Interviewer: What surface of the target does the binder cover?

Designer: The target is a putative transcriptional regulator from Candidatus Accumulibacter, possibly just one domain of it. The binder, a 74-residue minibinder, lays its first and third helices across two target helices and nearby loops, where hydrophobic and charged side chains mix. Nothing here is measured: all structures and effects on binding are model predictions.

Interviewer: The target's sequence is: MSILIVDDSAVVRGMLREMLAKIEGAEVVGEFESPAPAIESIRNHPPDVVLLDIQLVNGSGLEVLRAVSTEHPDVKVMVFTNFAEPVYRRRCLEAGAYAFYDKKSDLHALRQALQGLASF

The starting binder, our initial working design, is: MSFKERFTALSYDLDRRVEAGEITLAEAIRQLAEFGARELAKGTLTPDEIPFMRQAFKVFVFDVGWKDRRRRAQ

The first mutant changes the binder's Thr8 to Arg and Phe52 to Trp. What do they touch?

Designer: Thr8, in the first helix, rests on the target's Val87. Phe52, in the third, lies against Glu85 and Val87, with a backbone hydrogen bond to Tyr88. The mutant is predicted to bind worse, and it has no reliable placement on the target. Either larger side chain might crowd this patch.

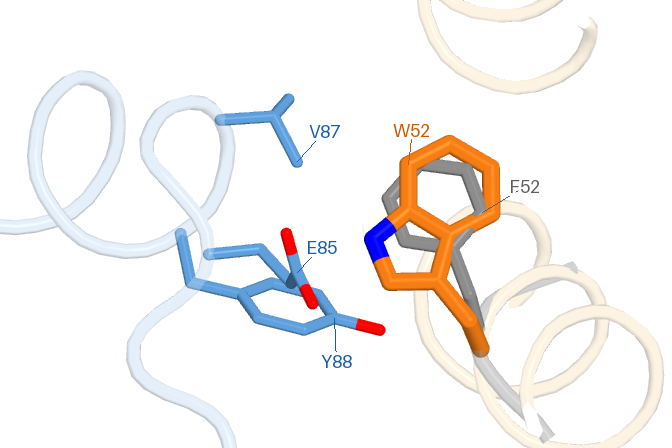
Phe52 to Trp, overlaid on the earlier pose near Glu85, Val87 and Tyr88, with the old side chain gray, the new one orange and target residues blue. The close-ups each come from a single predicted structure, whose polar contacts are dashed; the description keeps to bonds found in a majority of the models.

Interviewer: What about Tyr12 to Glu with Pro51 to Ala?

Designer: Tyr12, in the first helix, leans on the target's Arg90, while Pro51, in the third, grazes Phe83 and Tyr88. The pair is expected to enhance affinity greatly, and this becomes the working design. Glu12 touches Val87 and forms salt bridges with Arg90 and Arg91. Ala51 makes no lasting contact, but neighboring Phe52 shifts onto Phe83 and Tyr88. Charge pairing and a more regular helix could both contribute.

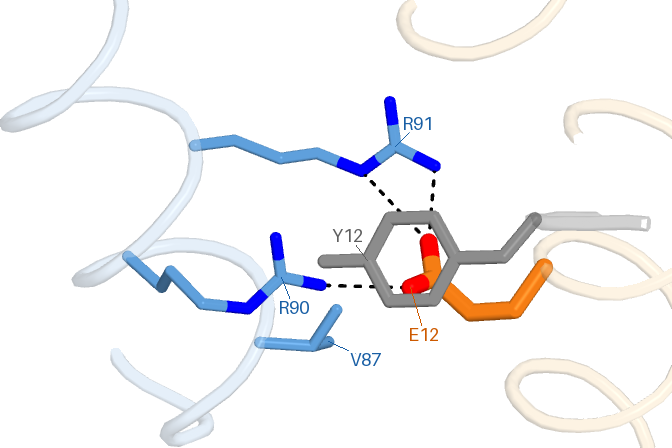
Tyr12 to Glu, with the target's Val87, Arg90 and Arg91.

Interviewer: And Trp66 to Gln?

Designer: The binder's Trp66, late in the third helix, lies against the target's Arg66. Predicted binding is far worse, with no dependable bound arrangement. An aromatic face suits arginine's flat, positive end, and glutamine probably cannot replace it.

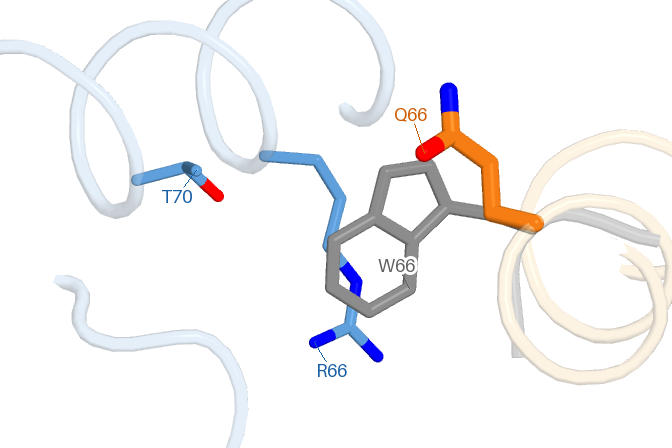
Trp66 to Gln, overlaid on the earlier pose beside the target's Arg66 and Thr70.

Interviewer: What happens with Asp15 to Gln?

Designer: Asp15, in the first helix, forms a salt bridge with the target's Arg91. The change is expected to reduce affinity. Gln15 still hydrogen bonds to Arg91, but a neutral amide is likely a weaker partner than an acid.

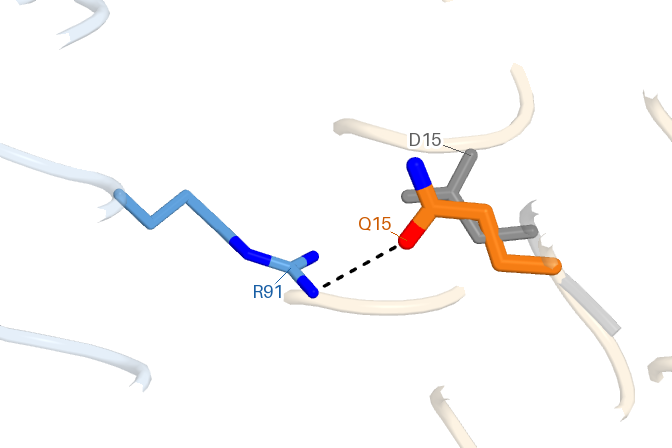
Asp15 to Gln, with the target's Arg91.

Interviewer: Suppose Phe62 goes to Tyr and Asp68 to Glu.

Designer: Both are in the third helix. Phe62 sits against the target's Leu62, Glu63 and Arg66, and Asp68 has no regular partner. This mutant is predicted to bind much worse, and its position on the target becomes uncertain. The added hydroxyl may fit poorly there, though I cannot separate that from the change at 68.

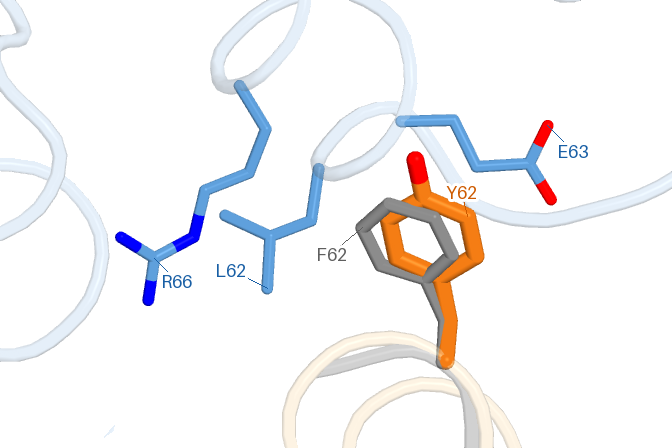
Phe62 to Tyr, with the target's Leu62, Glu63 and Arg66.

Interviewer: How does Glu12 to Gln fare?

Designer: Glu12 touches the target's Val87 and pairs with Arg90 and Arg91. Expected affinity falls. Gln12 only brushes Val87 and Arg90, and the binder's Asp63 also loses its salt bridge to Arg91. Since the shapes are so similar, the charge seems to be what glutamate contributes.

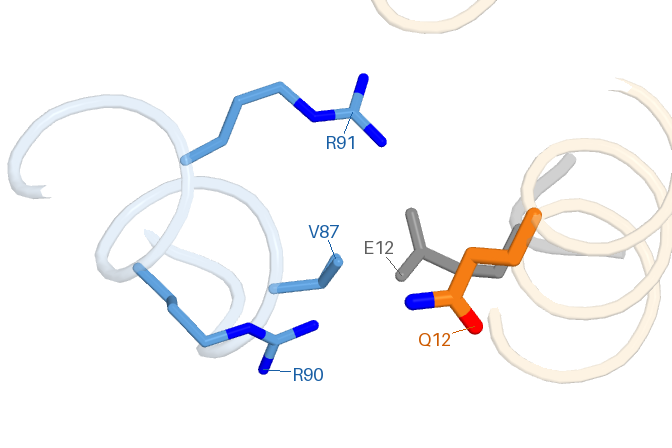
Glu12 to Gln, with the target's Val87, Arg90 and Arg91.

Interviewer: What about Trp66 to Tyr?

Designer: That replaces the ring lying on the target's Arg66. The model predicts worse binding. Tyr66 keeps that contact and adds a hydrogen bond to Thr70, while the binder's Gln55 loses one to the backbone of the target's Ile54. Tyrosine costs less than glutamine did, suggesting that a ring helps and a broader ring helps more.

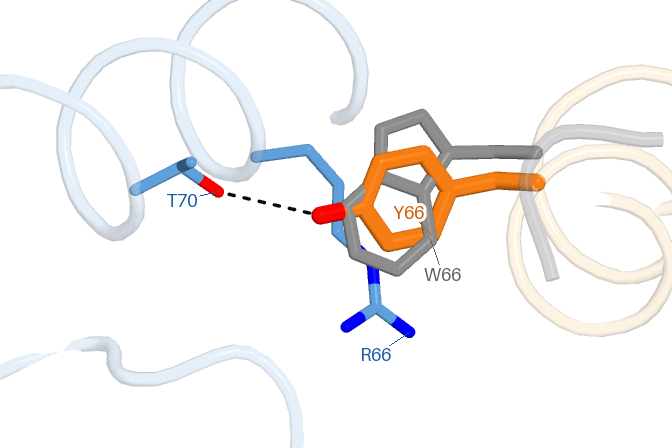
Trp66 to Tyr, with the target's Arg66 and Thr70.

Interviewer: And Glu12 to Ile?

Designer: Again the starting point is glutamate against the target's Val87, Arg90 and Arg91. Isoleucine is expected to reduce affinity. It keeps only Val87, and the bridge from the binder's Asp63 to Arg91 disappears. Covering the valine apparently cannot make up for leaving the arginines.

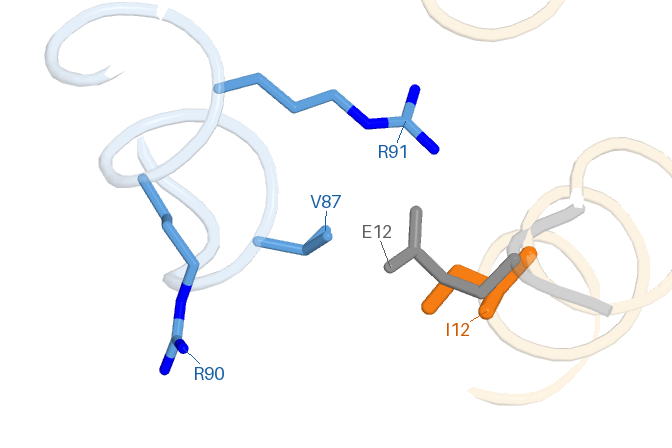
Glu12 to Ile, with the target's Val87, Arg90 and Arg91.

Interviewer: Take Lys4 to Gln together with Phe62 to Ala.

Designer: Lys4, early in the first helix, forms a salt bridge with the target's Glu85, and Phe62 covers Leu62, Glu63 and Arg66. Predicted affinity drops sharply, and no trustworthy complex emerges. Losing the ring probably leaves a gap, but the lost charge may matter too.

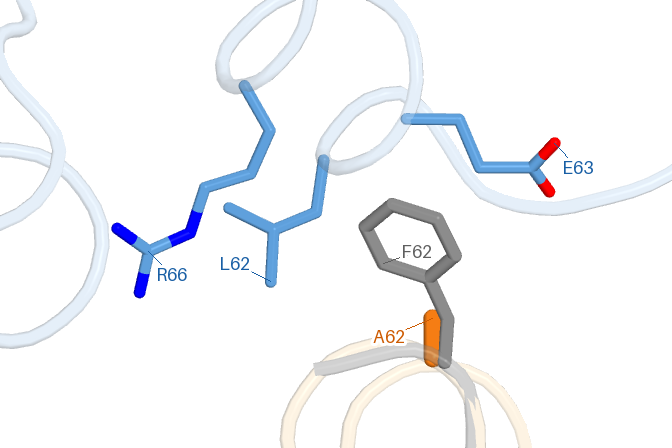
Phe62 to Ala, overlaid on the earlier pose beside the target's Leu62, Glu63 and Arg66.

Interviewer: What does Thr8 to Leu do?

Designer: Thr8 contacts the target's Val87. Predicted binding is essentially unchanged, so the working design keeps threonine. Leu8 reaches Glu85 and Tyr88 as well as Val87, and the contacts do not explain why that brings no gain.

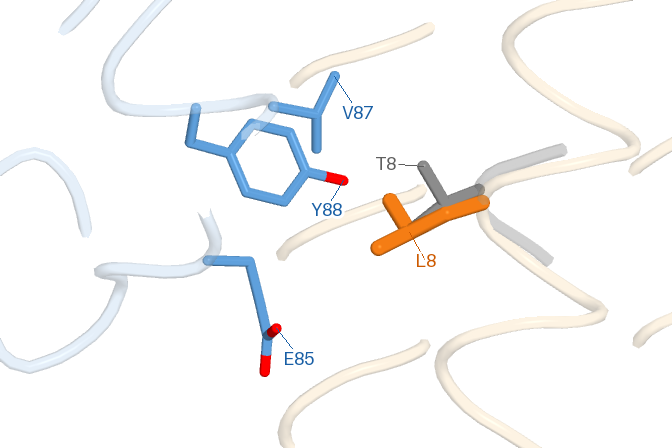
Thr8 to Leu, with the target's Glu85, Val87 and Tyr88.

Interviewer: And Ala56 to Pro?

Designer: Ala56, within the third helix, nestles against the target's Phe83 and Tyr88. The mutant is predicted to bind far worse and finds no convincing position. Proline lacks the amide hydrogen a helix needs, so it likely distorts the segment carrying much of the interface.

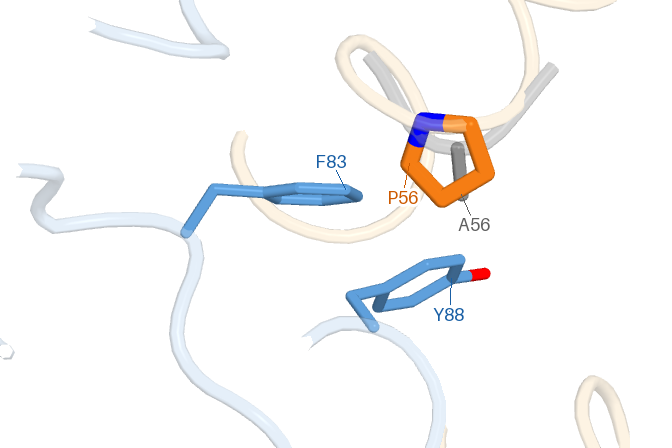
Ala56 to Pro, overlaid on the earlier pose beside the target's Phe83 and Tyr88.

Interviewer: How about Lys4 to Leu with Phe52 to Gln?

Designer: Lys4 pairs with the target's Glu85, and Phe52 lies against Phe83, Glu85 and Tyr88. Together the changes are expected to reduce affinity greatly, leaving the binding geometry unresolved. A salt bridge and an aromatic contact go at once, and either loss could be responsible.

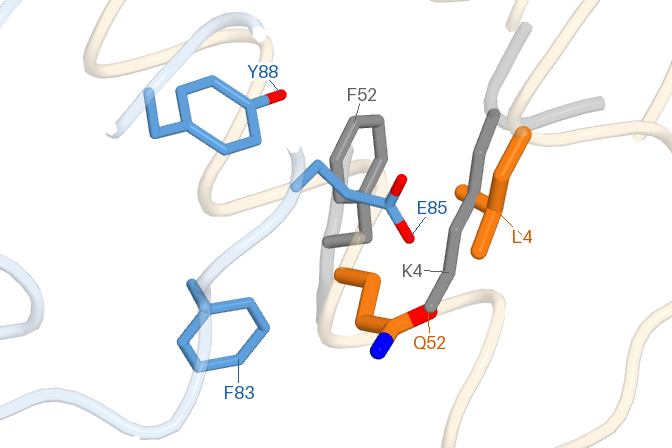
Phe52 to Gln and Lys4 to Leu, with the target's Phe83, Glu85 and Tyr88.

Interviewer: What comes of changing the binder's Gln55 to Met?

Designer: It sits in the third helix, touching the target's own Gln55 and Phe83 and hydrogen bonding to the backbone of Ile54. This mutant is predicted to bind better and becomes the working design. Met55 fits against Ile54, Gln55, Ser60 and Phe83. A flexible nonpolar chain seems to fill the space among these loops well enough to outweigh the lost hydrogen bond. The binder's Asp15 and Asp63 also lose their bridges to Arg91, so those are not indispensable.

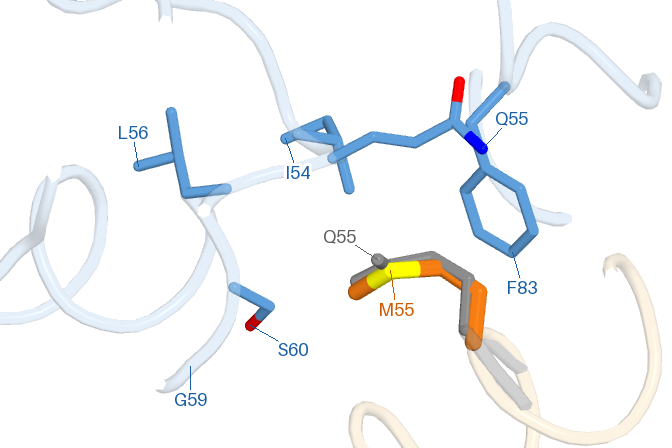
Gln55 to Met, with the target's Ile54, Gln55, Leu56, Gly59, Ser60 and Phe83.

Interviewer: And Glu12 to Phe with Pro47 to Glu?

Designer: Glu12 now touches the target's Val87 and pairs with Arg90, while Pro47, early in the third helix, has no stable contact. Expected affinity rises greatly, and both changes enter the working design. Phe12 spreads over Val87, Arg90 and Arg91, the binder's Asp15 regains its bridge to Arg91, and Phe52 moves from Phe83 to Val87. The ring plausibly engages the arginines as isoleucine could not. Glu47 stays clear of the target but might affect its helix, so neither change gets sole credit. Why the original tyrosine reached only Arg90 is unclear.

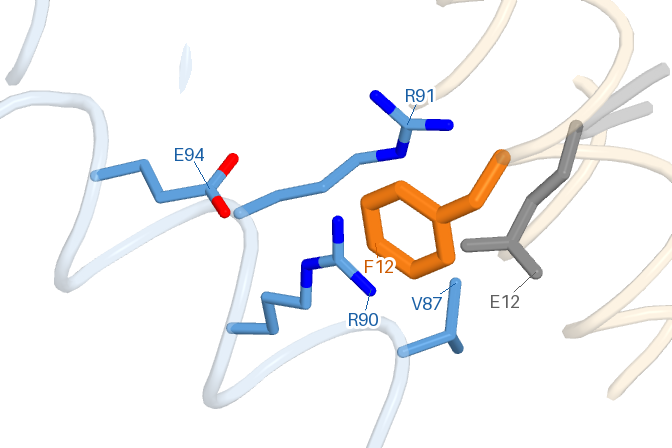
Glu12 to Phe, with the target's Val87, Arg90, Arg91 and Glu94.

Interviewer: What if Trp66 and Lys67 both become Glu?

Designer: Both rest on the target's Arg66, and Lys67 holds its positive charge near Arg66 and Arg91. Binding is predicted to be much worse, with no credible docked structure. Acids might seem suited to arginines, but losing the tryptophan probably dominates, as the other changes at 66 suggest. The effect of Glu67 alone remains unknown.

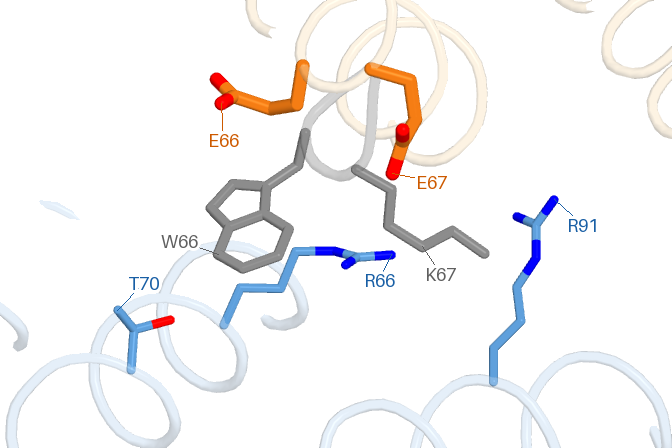
Lys67 to Glu and Trp66 to Glu, with the target's Arg66, Thr70 and Arg91.

Interviewer: Consider Phe60 to Ile with Phe62 to His.

Designer: In the third helix, Phe60 just skims the target's Arg91, and Phe62 covers Leu62, Glu63 and Arg66. The pair is expected to reduce affinity substantially. Ile60 still skims Arg91, while His62 keeps Glu63 and Arg66 but loses Leu62. A smaller, more polar ring may suit that leucine poorly, though replacing Phe60 could also disturb the binder's own packing.

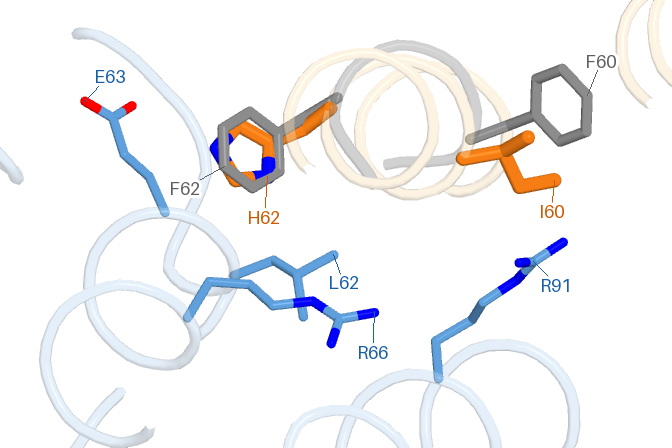
Phe62 to His and Phe60 to Ile, with the target's Leu62, Glu63, Arg66 and Arg91.

Interviewer: And Phe12 to Gly?

Designer: Phe12 covers the target's Val87, Arg90 and Arg91. With glycine, the design is predicted to bind far worse. Gly12 holds no contact, Asp15 loses its bridge to Arg91, and Phe52 leaves Val87. This supports a real role for the ring, although glycine may also loosen the helix.

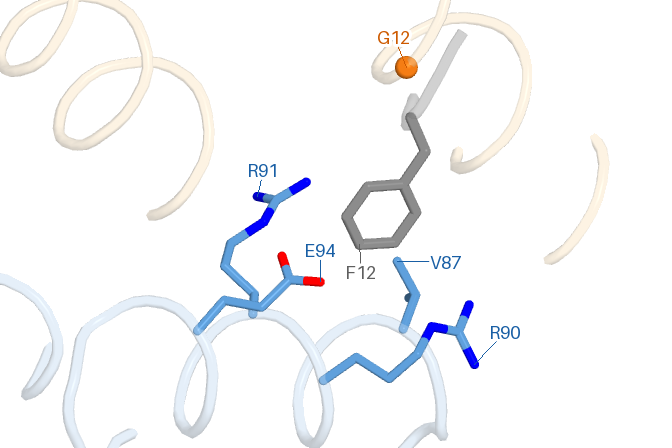
Phe12 to Gly, with the target's Val87, Arg90, Arg91 and Glu94.

Interviewer: Which design comes out best overall?

Designer: The one that differs from the start by Tyr12 to Phe, Pro47 to Glu, Pro51 to Ala and Gln55 to Met. It is predicted to bind far better than the starting binder, with a confidently modelled interface.

Its sequence is: MSFKERFTALSFDLDRRVEAGEITLAEAIRQLAEFGARELAKGTLTEDEIAFMRMAFKVFVFDVGWKDRRRRAQ

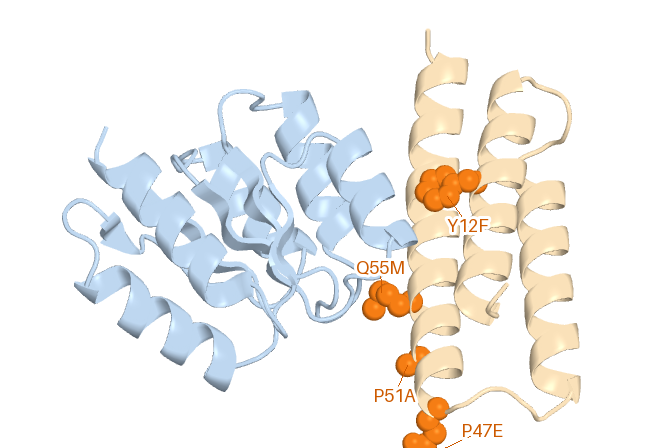
The whole final complex, with the target pale blue, the binder pale orange and side chains that differ from the start as orange spheres.

Interviewer: So what does this target want from a binder?

Designer: The predictions favor broad rings against its arginines: Phe12 over Val87, Arg90 and Arg91, and Trp66 on Arg66. Glutamate is an alternative at 12, ahead of glutamine or isoleucine. They also favor nonpolar side chains along the third helix, with Met55 among the loops by Ile54 and Phe83, Ala56 and Val59 against Tyr88, Phe52 by Val87 and Tyr88, and Phe62 on Leu62. The evidence for those last two phenylalanines comes only from paired changes.

Around that core, an acid at 15 is preferred for Arg91, and the modelled interface retains salt bridges from Lys4 to Glu85 and from Asp63 to Arg66 and Arg91. Position 8 accepts threonine or leucine. The predictions argue against proline at 56, glycine at 12, smaller or more polar replacements for Trp66, and assuming that an extra contact means tighter binding.